# Substitutions in a nanobody against a phage tail assembly chaperone-like domain

The target was a phage tail assembly chaperone-like domain-containing protein from Pseudoalteromonas. The site combined a helical face bearing charged and hydrophobic side chains with the N-terminus and a stretch near the C-terminus.

Target sequence: MLIDFEYNGKKYMHFDTEQEWPEFTAEQKEQIIDLALFADIRAKRNRLLAESDYTQMPDSDLSDSEKLAWVAYRKELRMLPQNYTAATDVIWPISPFDAANK

Starting nanobody sequence: QVQLQESGGGLVQAGGSLRLSCAASERISSLESMGWFRQAPGREREFLAQISDIGGRTYYAESVKDRTTISRDNAKNTVYLEMNNLNADDTGIYFCAATRRVYSTREELYDYWGQGTQVTVSS

Co-folded model of the target and the binder:
Amino acid sequence: MLIDFEYNGKKYMHFDTEQEWPEFTAEQKEQIIDLALFADIRAKRNRLLAESDYTQMPDSDLSDSEKLAWVAYRKELRMLPQNYTAATDVIWPISPFDAANK
Amino acid sequence: QVQLQESGGGLVQAGGSLRLSCAASERISSLESMGWFRQAPGREREFLAQISDIGGRTYYAESVKDRTTISRDNAKNTVYLEMNNLNADDTGIYFCAATRRVYSTREELYDYWGQGTQVTVSS
């Protein structure tokens, strides 16, 4: 896959993760890829939180049990980047909406 | 229970192109990785392509990457596979698969599978 990243204030564009990177050690490459994936994970987490903000409004049509399920899901989303050491191990939680649909 | 349904298979002439669709019962933005696999007669299932929700990243098997495109349409809950310059070795059953895991090219890490769609390349 192709990634863009910043390392020590310098920007690197269109680096292929399947190729060798002579500018970096194997450990540096692994860390750079992991950080780029976590940046994308945080961006999606923020989008999922924003998409579920309506479930936290006082005038929503949700039942008390539905509201609690959304609070728990949103808490899991906020903690998700901290709960994993490697980005490739991350598994997204199932939203209450998706869980209720079979 | 994610349900996946492939469509767009059938008979294709050698040198032609195929375009497969995979419709999901859940929003595909709630799934992380969606992929395409195929199984030729008498062979093991092989990975073709994967698309991730984070960063819109794509992966292709080396054997097909120069003629294959995977794409997604979140509004239609659909993932597509397009492959050009087909030959007889492309004949087989094509499967859509999905996981909530960030990054997976191995079939054992995919939790949800479609029933498959037959593609037959004639010459």

All structures were modelled, and every statement about binding is a prediction computed from those models rather than a measurement. Numbering runs sequentially along each chain, without an antibody scheme. Substitutions always refer to the binder, and each round was compared with the baseline, the best design up to that point.

At the start, the binder's E32 and D53 formed salt bridges with target K44, and its I54 lay against target D40, I41 and K44. CDR3 ran alongside target residues 88 to 94.

## Round 1: E26V, Y59M, R100S

With E26V in CDR1, Y59M in CDR2 and R100S in CDR3, predicted affinity fell. Binder E26 had made no consistent contact, Y59 had rested on target M1, and R100 had lain against target W92 and I94, pairing backbones with W92. The variant could not be placed reliably, so the cause stayed unclear.

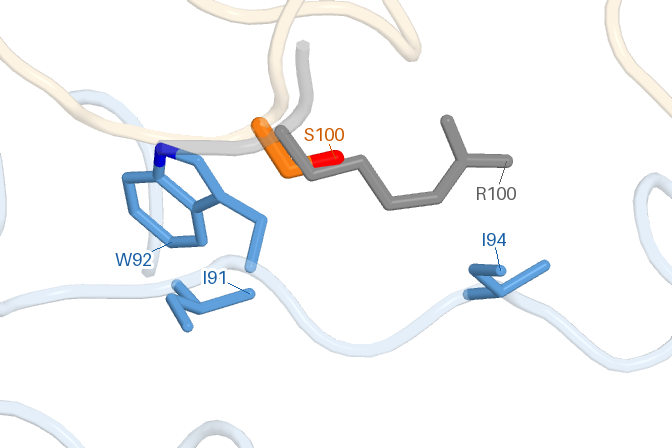
R100S near target I91, W92 and I94, with the old side chain gray, the new one orange and target residues blue. The close-ups each come from a single predicted structure, whose polar contacts are dashed; the text follows the consensus of the predictions, so the two can differ.

## Round 2: I54P

I54P in CDR2 was predicted to be severely damaging. Isoleucine had covered target D40, I41 and K44, and the proline variant had no dependable binding position. Proline reaches less far and constrains the backbone, so it may have both removed packing and distorted the loop.

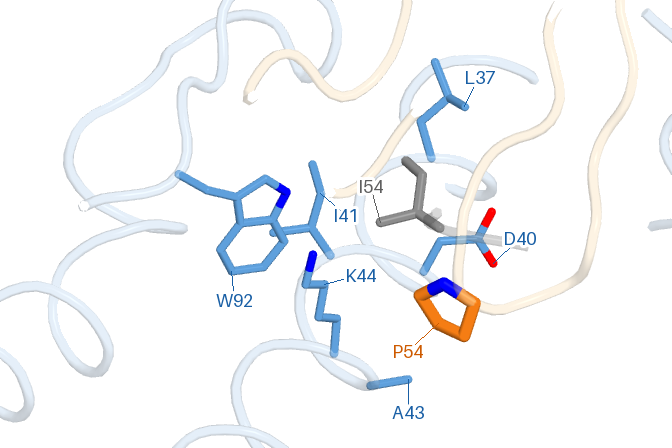
I54P with target L37, D40, I41 and K44.

## Round 3: R27Y

R27Y in CDR1 raised predicted affinity and became the baseline. Arginine had only grazed target S95 and D98, whereas tyrosine hydrogen-bonded to target R47. Binder S30 added hydrogen bonds to target S95 and D98, while binder R57 left target M1. A better-seated CDR1 may explain the gain in this setting.

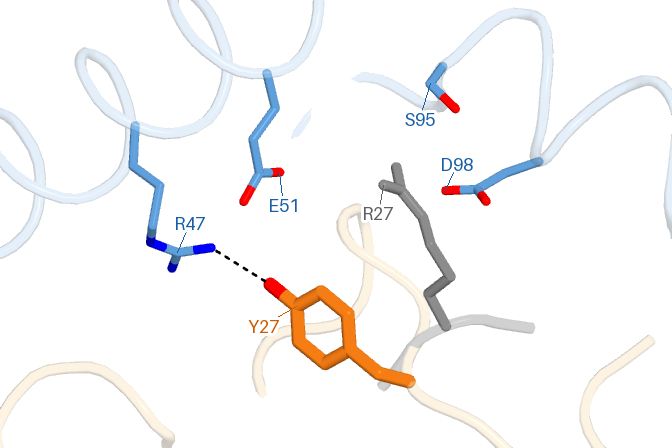
R27Y with target R47, E51, S95 and D98.

## Round 4: E32D

E32D in CDR1 was predicted to be tolerated, and the baseline stood. Aspartate kept the salt bridge to target K44 and both the hydrogen bond and packing with target W92. The shorter acid apparently reached the same partners, and small contact shifts elsewhere brought no net benefit.

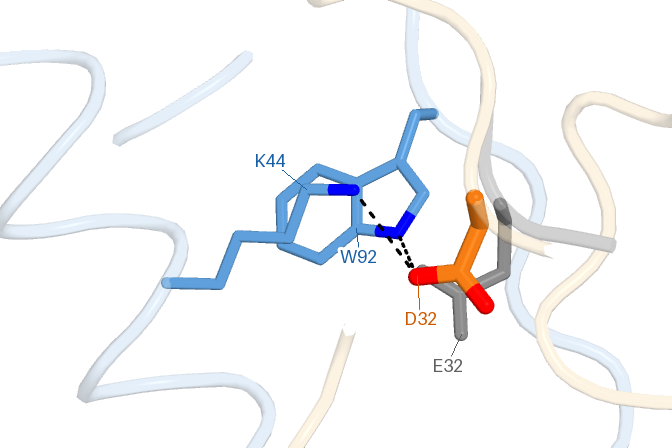
E32D with target K44 and W92.

## Round 5: S30G, G55E, V102I

Predicted affinity fell sharply with S30G in CDR1, G55E in CDR2 and V102I in CDR3. Glycine lost serine's hydrogen bonds to target P93, S95 and D98. The new glutamate sat near target D40, where like charges would repel. Isoleucine met target I41 but gave up valine's packing on target T88 and V90 and its backbone bond to V90. Any of these could have contributed.

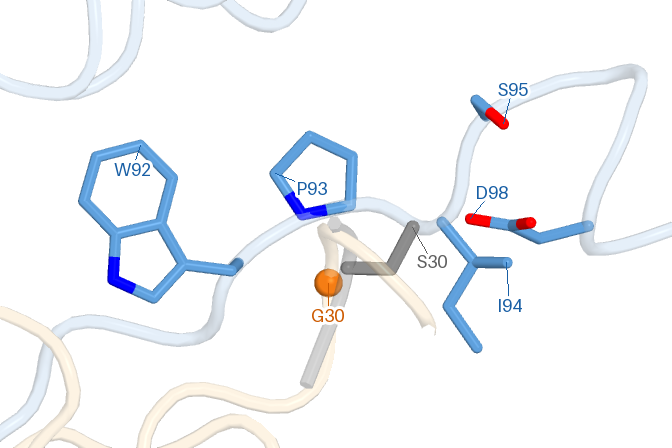
S30G with target W92, P93, I94, S95 and D98.

## Round 6: I54L, R100Y

The predicted effect of I54L in CDR2 with R100Y in CDR3 was negative. Leucine still covered target D40, I41 and K44 but no longer reached L37. Tyrosine retained backbone pairing with target W92 and packing on I94, but lost arginine's contact with I91 and its additional hydrogen bond to the W92 backbone. Both replacements seemed to fit less closely.

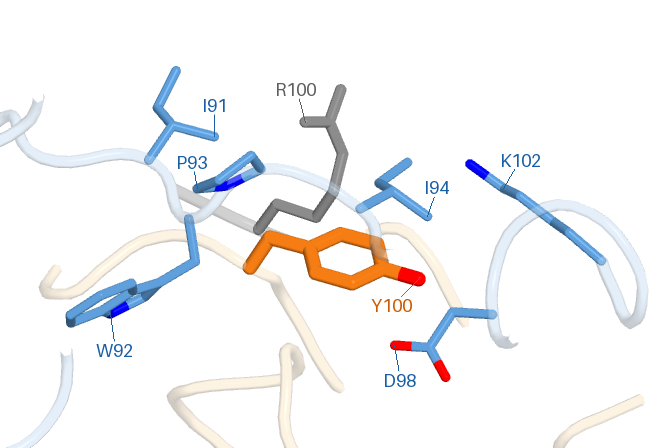
R100Y with target I91, W92, P93 and I94.

## Round 7: I28L, R57Y

I28L in CDR1 and R57Y in CDR2 were together predicted to be advantageous, and both were carried forward. Leucine lay against target D98, as isoleucine had. Tyrosine extended arginine's contact with target L37 to include M1 and I3, and the backbone of binder S29 gained a hydrogen bond to target D98. Wider hydrophobic coverage or a subtle CDR1 adjustment could have been responsible.

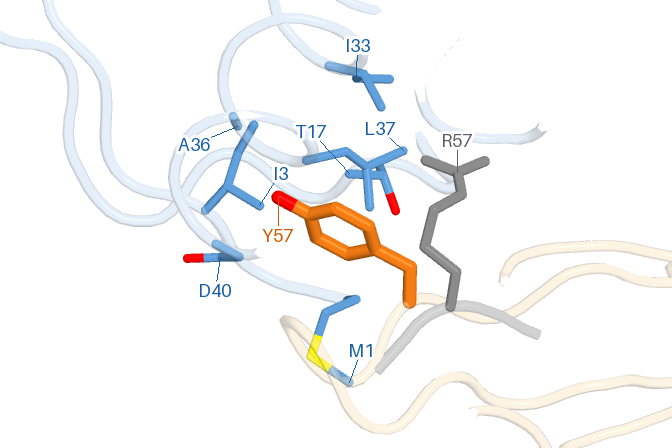
R57Y with target M1, I3, L37 and D40.

## Round 8: S30M, E32D, Y103L

Predicted affinity rose with S30M and E32D in CDR1 and Y103L in CDR3, giving a new baseline. Methionine traded serine's side-chain hydrogen bonds for packing on target I94, D98 and K102, while keeping the backbone bond to D98. Aspartate preserved the contacts with target K44 and W92. Leucine lost a backbone bond to target T88 but now touched M1 and L37 as well as T88.

Binder L28 also reached target F97, and binder V2 paired backbones with target N101. Since E32D alone had been neutral, the added nonpolar packing was the likelier explanation, though neither S30M nor Y103L was tested separately.

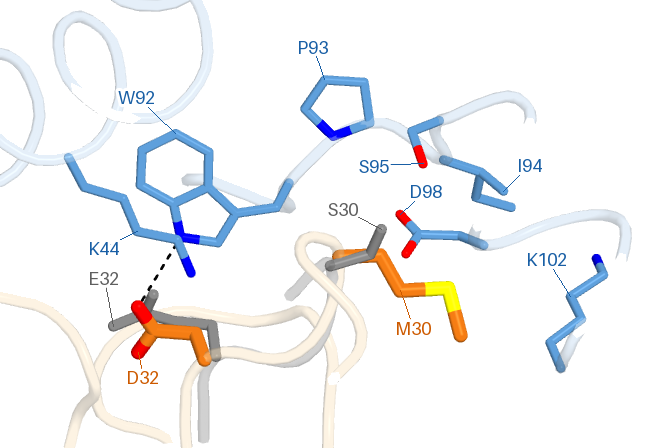
S30M and E32D with target K44, W92, I94, D98 and K102.

## Round 9: Y57R, L109F

Y57R in CDR2 with L109F in CDR3 left predicted affinity about level, and neither was kept. Arginine stayed on target M1 and L37, lost I3, and replaced tyrosine's hydrogen bond to D40 with a salt bridge. Binder position 109 made no consistent contact either way, and binder D32 lost its salt bridge to target K44. The new charge pair may have offset the losses, and the result cautioned against crediting round 7 to tyrosine alone.

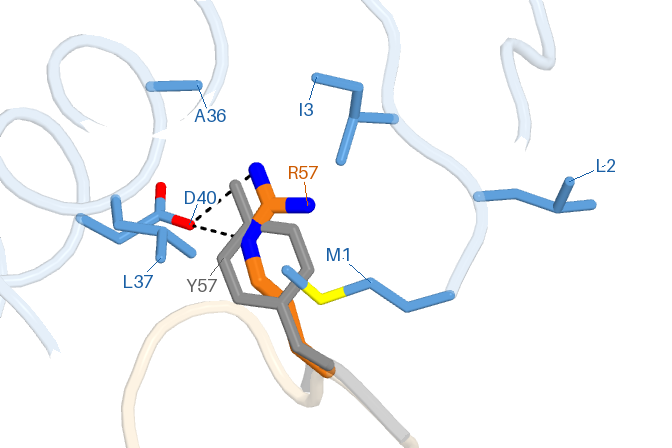
Y57R with target M1, I3, L37 and D40.

## Round 10: Y27E, I54L, V102A

Predicted affinity was lower with Y27E in CDR1, I54L in CDR2 and V102A in CDR3. Glutamate lost the hydrogen bond to target R47 and formed no salt bridge in its place. Leucine touched the same target residues as isoleucine. Alanine only brushed target V90, where valine had made a backbone bond and filled space against V90 and W92. That lost packing was a plausible, though unisolated, cause.

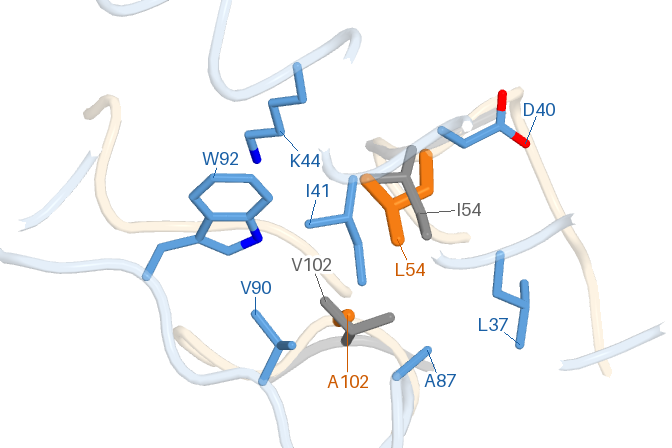
I54L and V102A with target D40, I41, K44, V90 and W92.

## Round 11: Y57R, Y59F

The CDR2 pair Y57R and Y59F had little predicted effect, leaving the baseline in place. Arginine again gave up target I3 and formed a salt bridge with D40, while phenylalanine rested on target E18 as tyrosine had. Both arginine and tyrosine combine nonpolar surface with a hydrogen-bond donor, which may let either suit position 57.

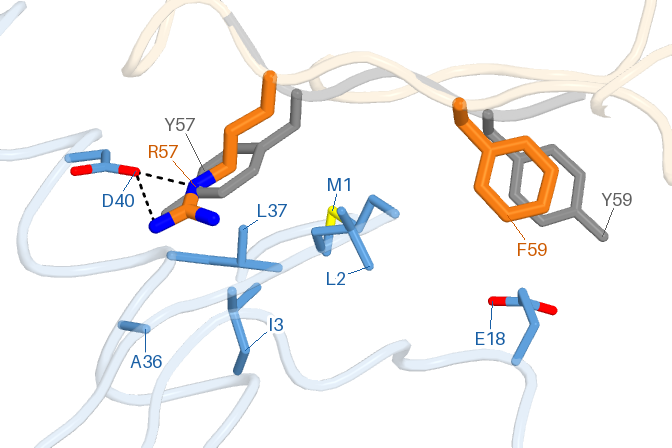
Y57R and Y59F with target M1, I3, E18, L37 and D40.

## Round 12: Y27R, T58A

Y27R in CDR1 and T58A in CDR2 were predicted to be tolerated but were not adopted. Arginine lost the hydrogen bond to target R47 and placed a like charge beside it. Binder position 58 only skimmed target M1 before and after. The contacts did not explain the absence of a penalty; the advantage of tyrosine in round 3 may have depended on its surroundings.

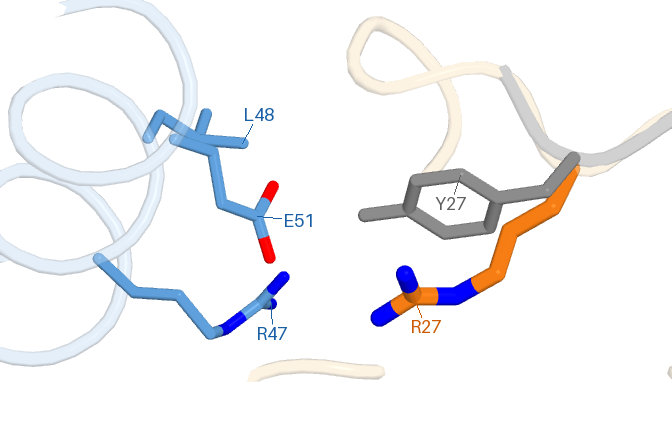
Y27R with target R47, L48 and E51.

## Round 13: Y27H, S29G

Predicted affinity held steady with Y27H and S29G in CDR1, so the baseline remained. Histidine lost the bond to target R47 and only grazed F97. Glycine gave up serine's packing on target L48 but kept the hydrogen bonds to K44 and D98. Those came from the binder's backbone, which probably made the side chain dispensable.

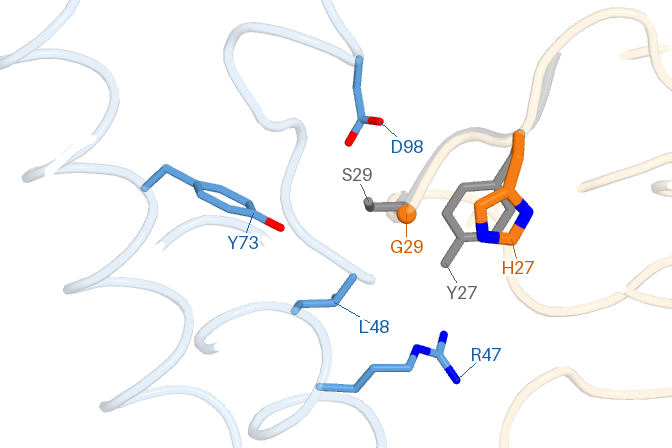
S29G and Y27H with target R47, L48, Y73 and D98.

## Round 14: Y59F

Y59F alone in CDR2 made no appreciable difference to predicted affinity and was not retained. Both rings lay against target E18, suggesting that the hydroxyl contributed little.

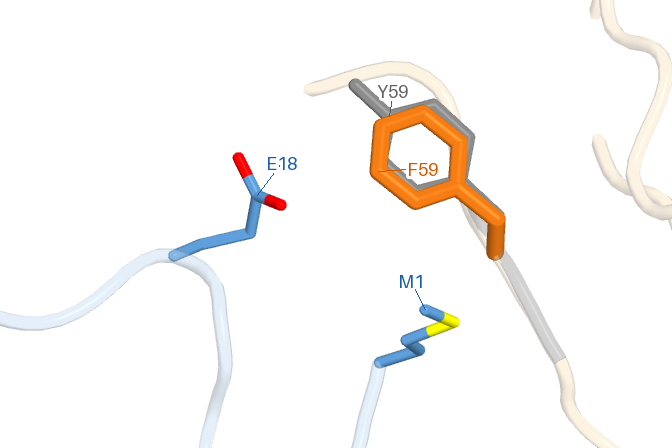
Y59F with target M1 and E18.

## Round 15: S29I, M30N

S29I with M30N in CDR1 was predicted to be damaging. Isoleucine met target F97 but lost the backbone bonds to K44 and D98 and the packing on L48. Asparagine added hydrogen bonds to target Y73 and S95 at the expense of methionine's packing on I94, D98 and K102. Binder V2, Y27 and L28 also lost contacts, suggesting a loop displacement that the new polar bonds could not repay.

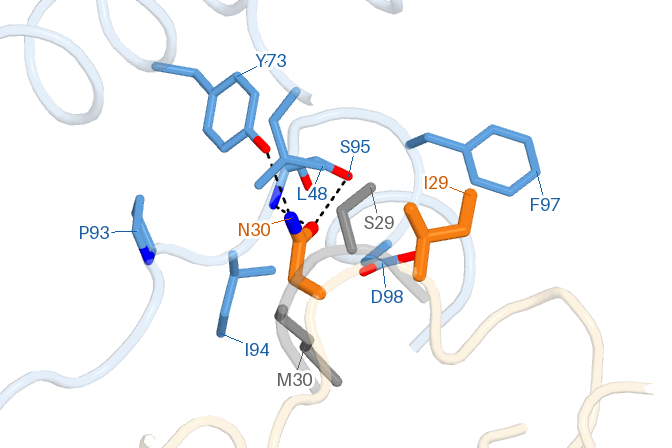
M30N and S29I with target L48, Y73, I94, S95, F97 and D98.

## Round 16: Y57W, V102I

With Y57W in CDR2 and V102I in CDR3, predicted affinity was essentially unchanged, and the baseline stood. Tryptophan kept the hydrogen bond to target D40 and spread onto T17, I33 and A36. Isoleucine again shifted to target I41, losing valine's contacts with V90 and W92. A gain may have cancelled a loss, or both substitutions may have been harmless; V102I was evidently not always accompanied by the steep drop of round 5.

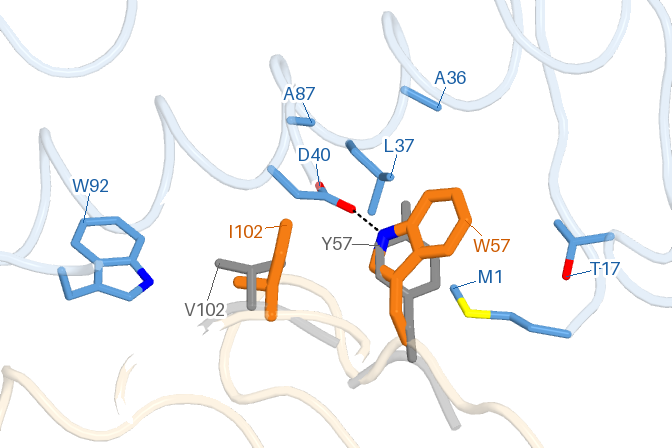
Y57W and V102I with target M1, T17, A36, L37, D40 and W92.

## Round 17: S29D, D32H, T58S

The predicted effect of S29D and D32H in CDR1 with T58S in CDR2 was negative. The new aspartate lost serine's backbone bonds and sat near the acidic target residues E51 and D98. Histidine stayed against target W92 but lost the hydrogen bond to it, and the salt bridge to K44 became a hydrogen bond. Binder position 58 remained marginal. Poorer charge matching around CDR1 was a likely cause.

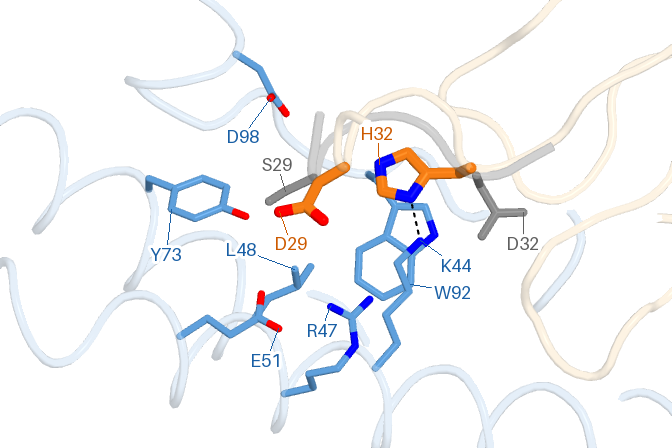
S29D and D32H with target K44, L48, E51, W92 and D98.

## The resulting design and the target's preferences

The best design came from round 8 and carried R27Y, I28L, S30M, E32D, R57Y and Y103L. Its predicted affinity was far higher than at the start, and its interface was modelled with confidence.

Final nanobody sequence: QVQLQESGGGLVQAGGSLRLSCAASEYLSMLDSMGWFRQAPGREREFLAQISDIGGYTYYAESVKDRTTISRDNAKNTVYLEMNNLNADDTGIYFCAATRRVLSTREELYDYWGQGTQVTVSS

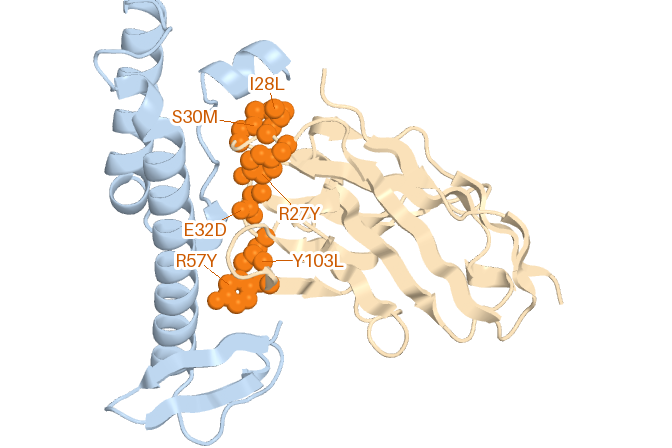
The final complex, with the target pale blue, the binder pale orange and side chains that differ from the start shown as orange spheres.

The predictions favored a binder that surrounded target K44 with an acid at position 32, either glutamate or aspartate, alongside D53 and the hydrophobic I54. In CDR3, they favored keeping R100 and V102, which paired backbones with target W92 and V90. The best combination also placed nonpolar side chains at binder positions 28 and 30 against the target's C-terminal stretch, and leucine at 103 against target M1, L37 and T88.

Binder position 29 appeared to need a small neutral residue that preserved its backbone bonds. Position 57 accepted tyrosine, arginine or tryptophan, each able to cover target M1 and L37 while engaging D40. Position 59 accepted tyrosine or phenylalanine, and tyrosine at 27 helped early but later appeared replaceable.

The clearest thing to avoid was proline at binder position 54. With less certainty, because they came in combinations, the predictions also disfavored acids at 29 or 55 beside target acids, losing the acid at 32, leucine at 54, replacing R100, and giving up packing at 30 or 102.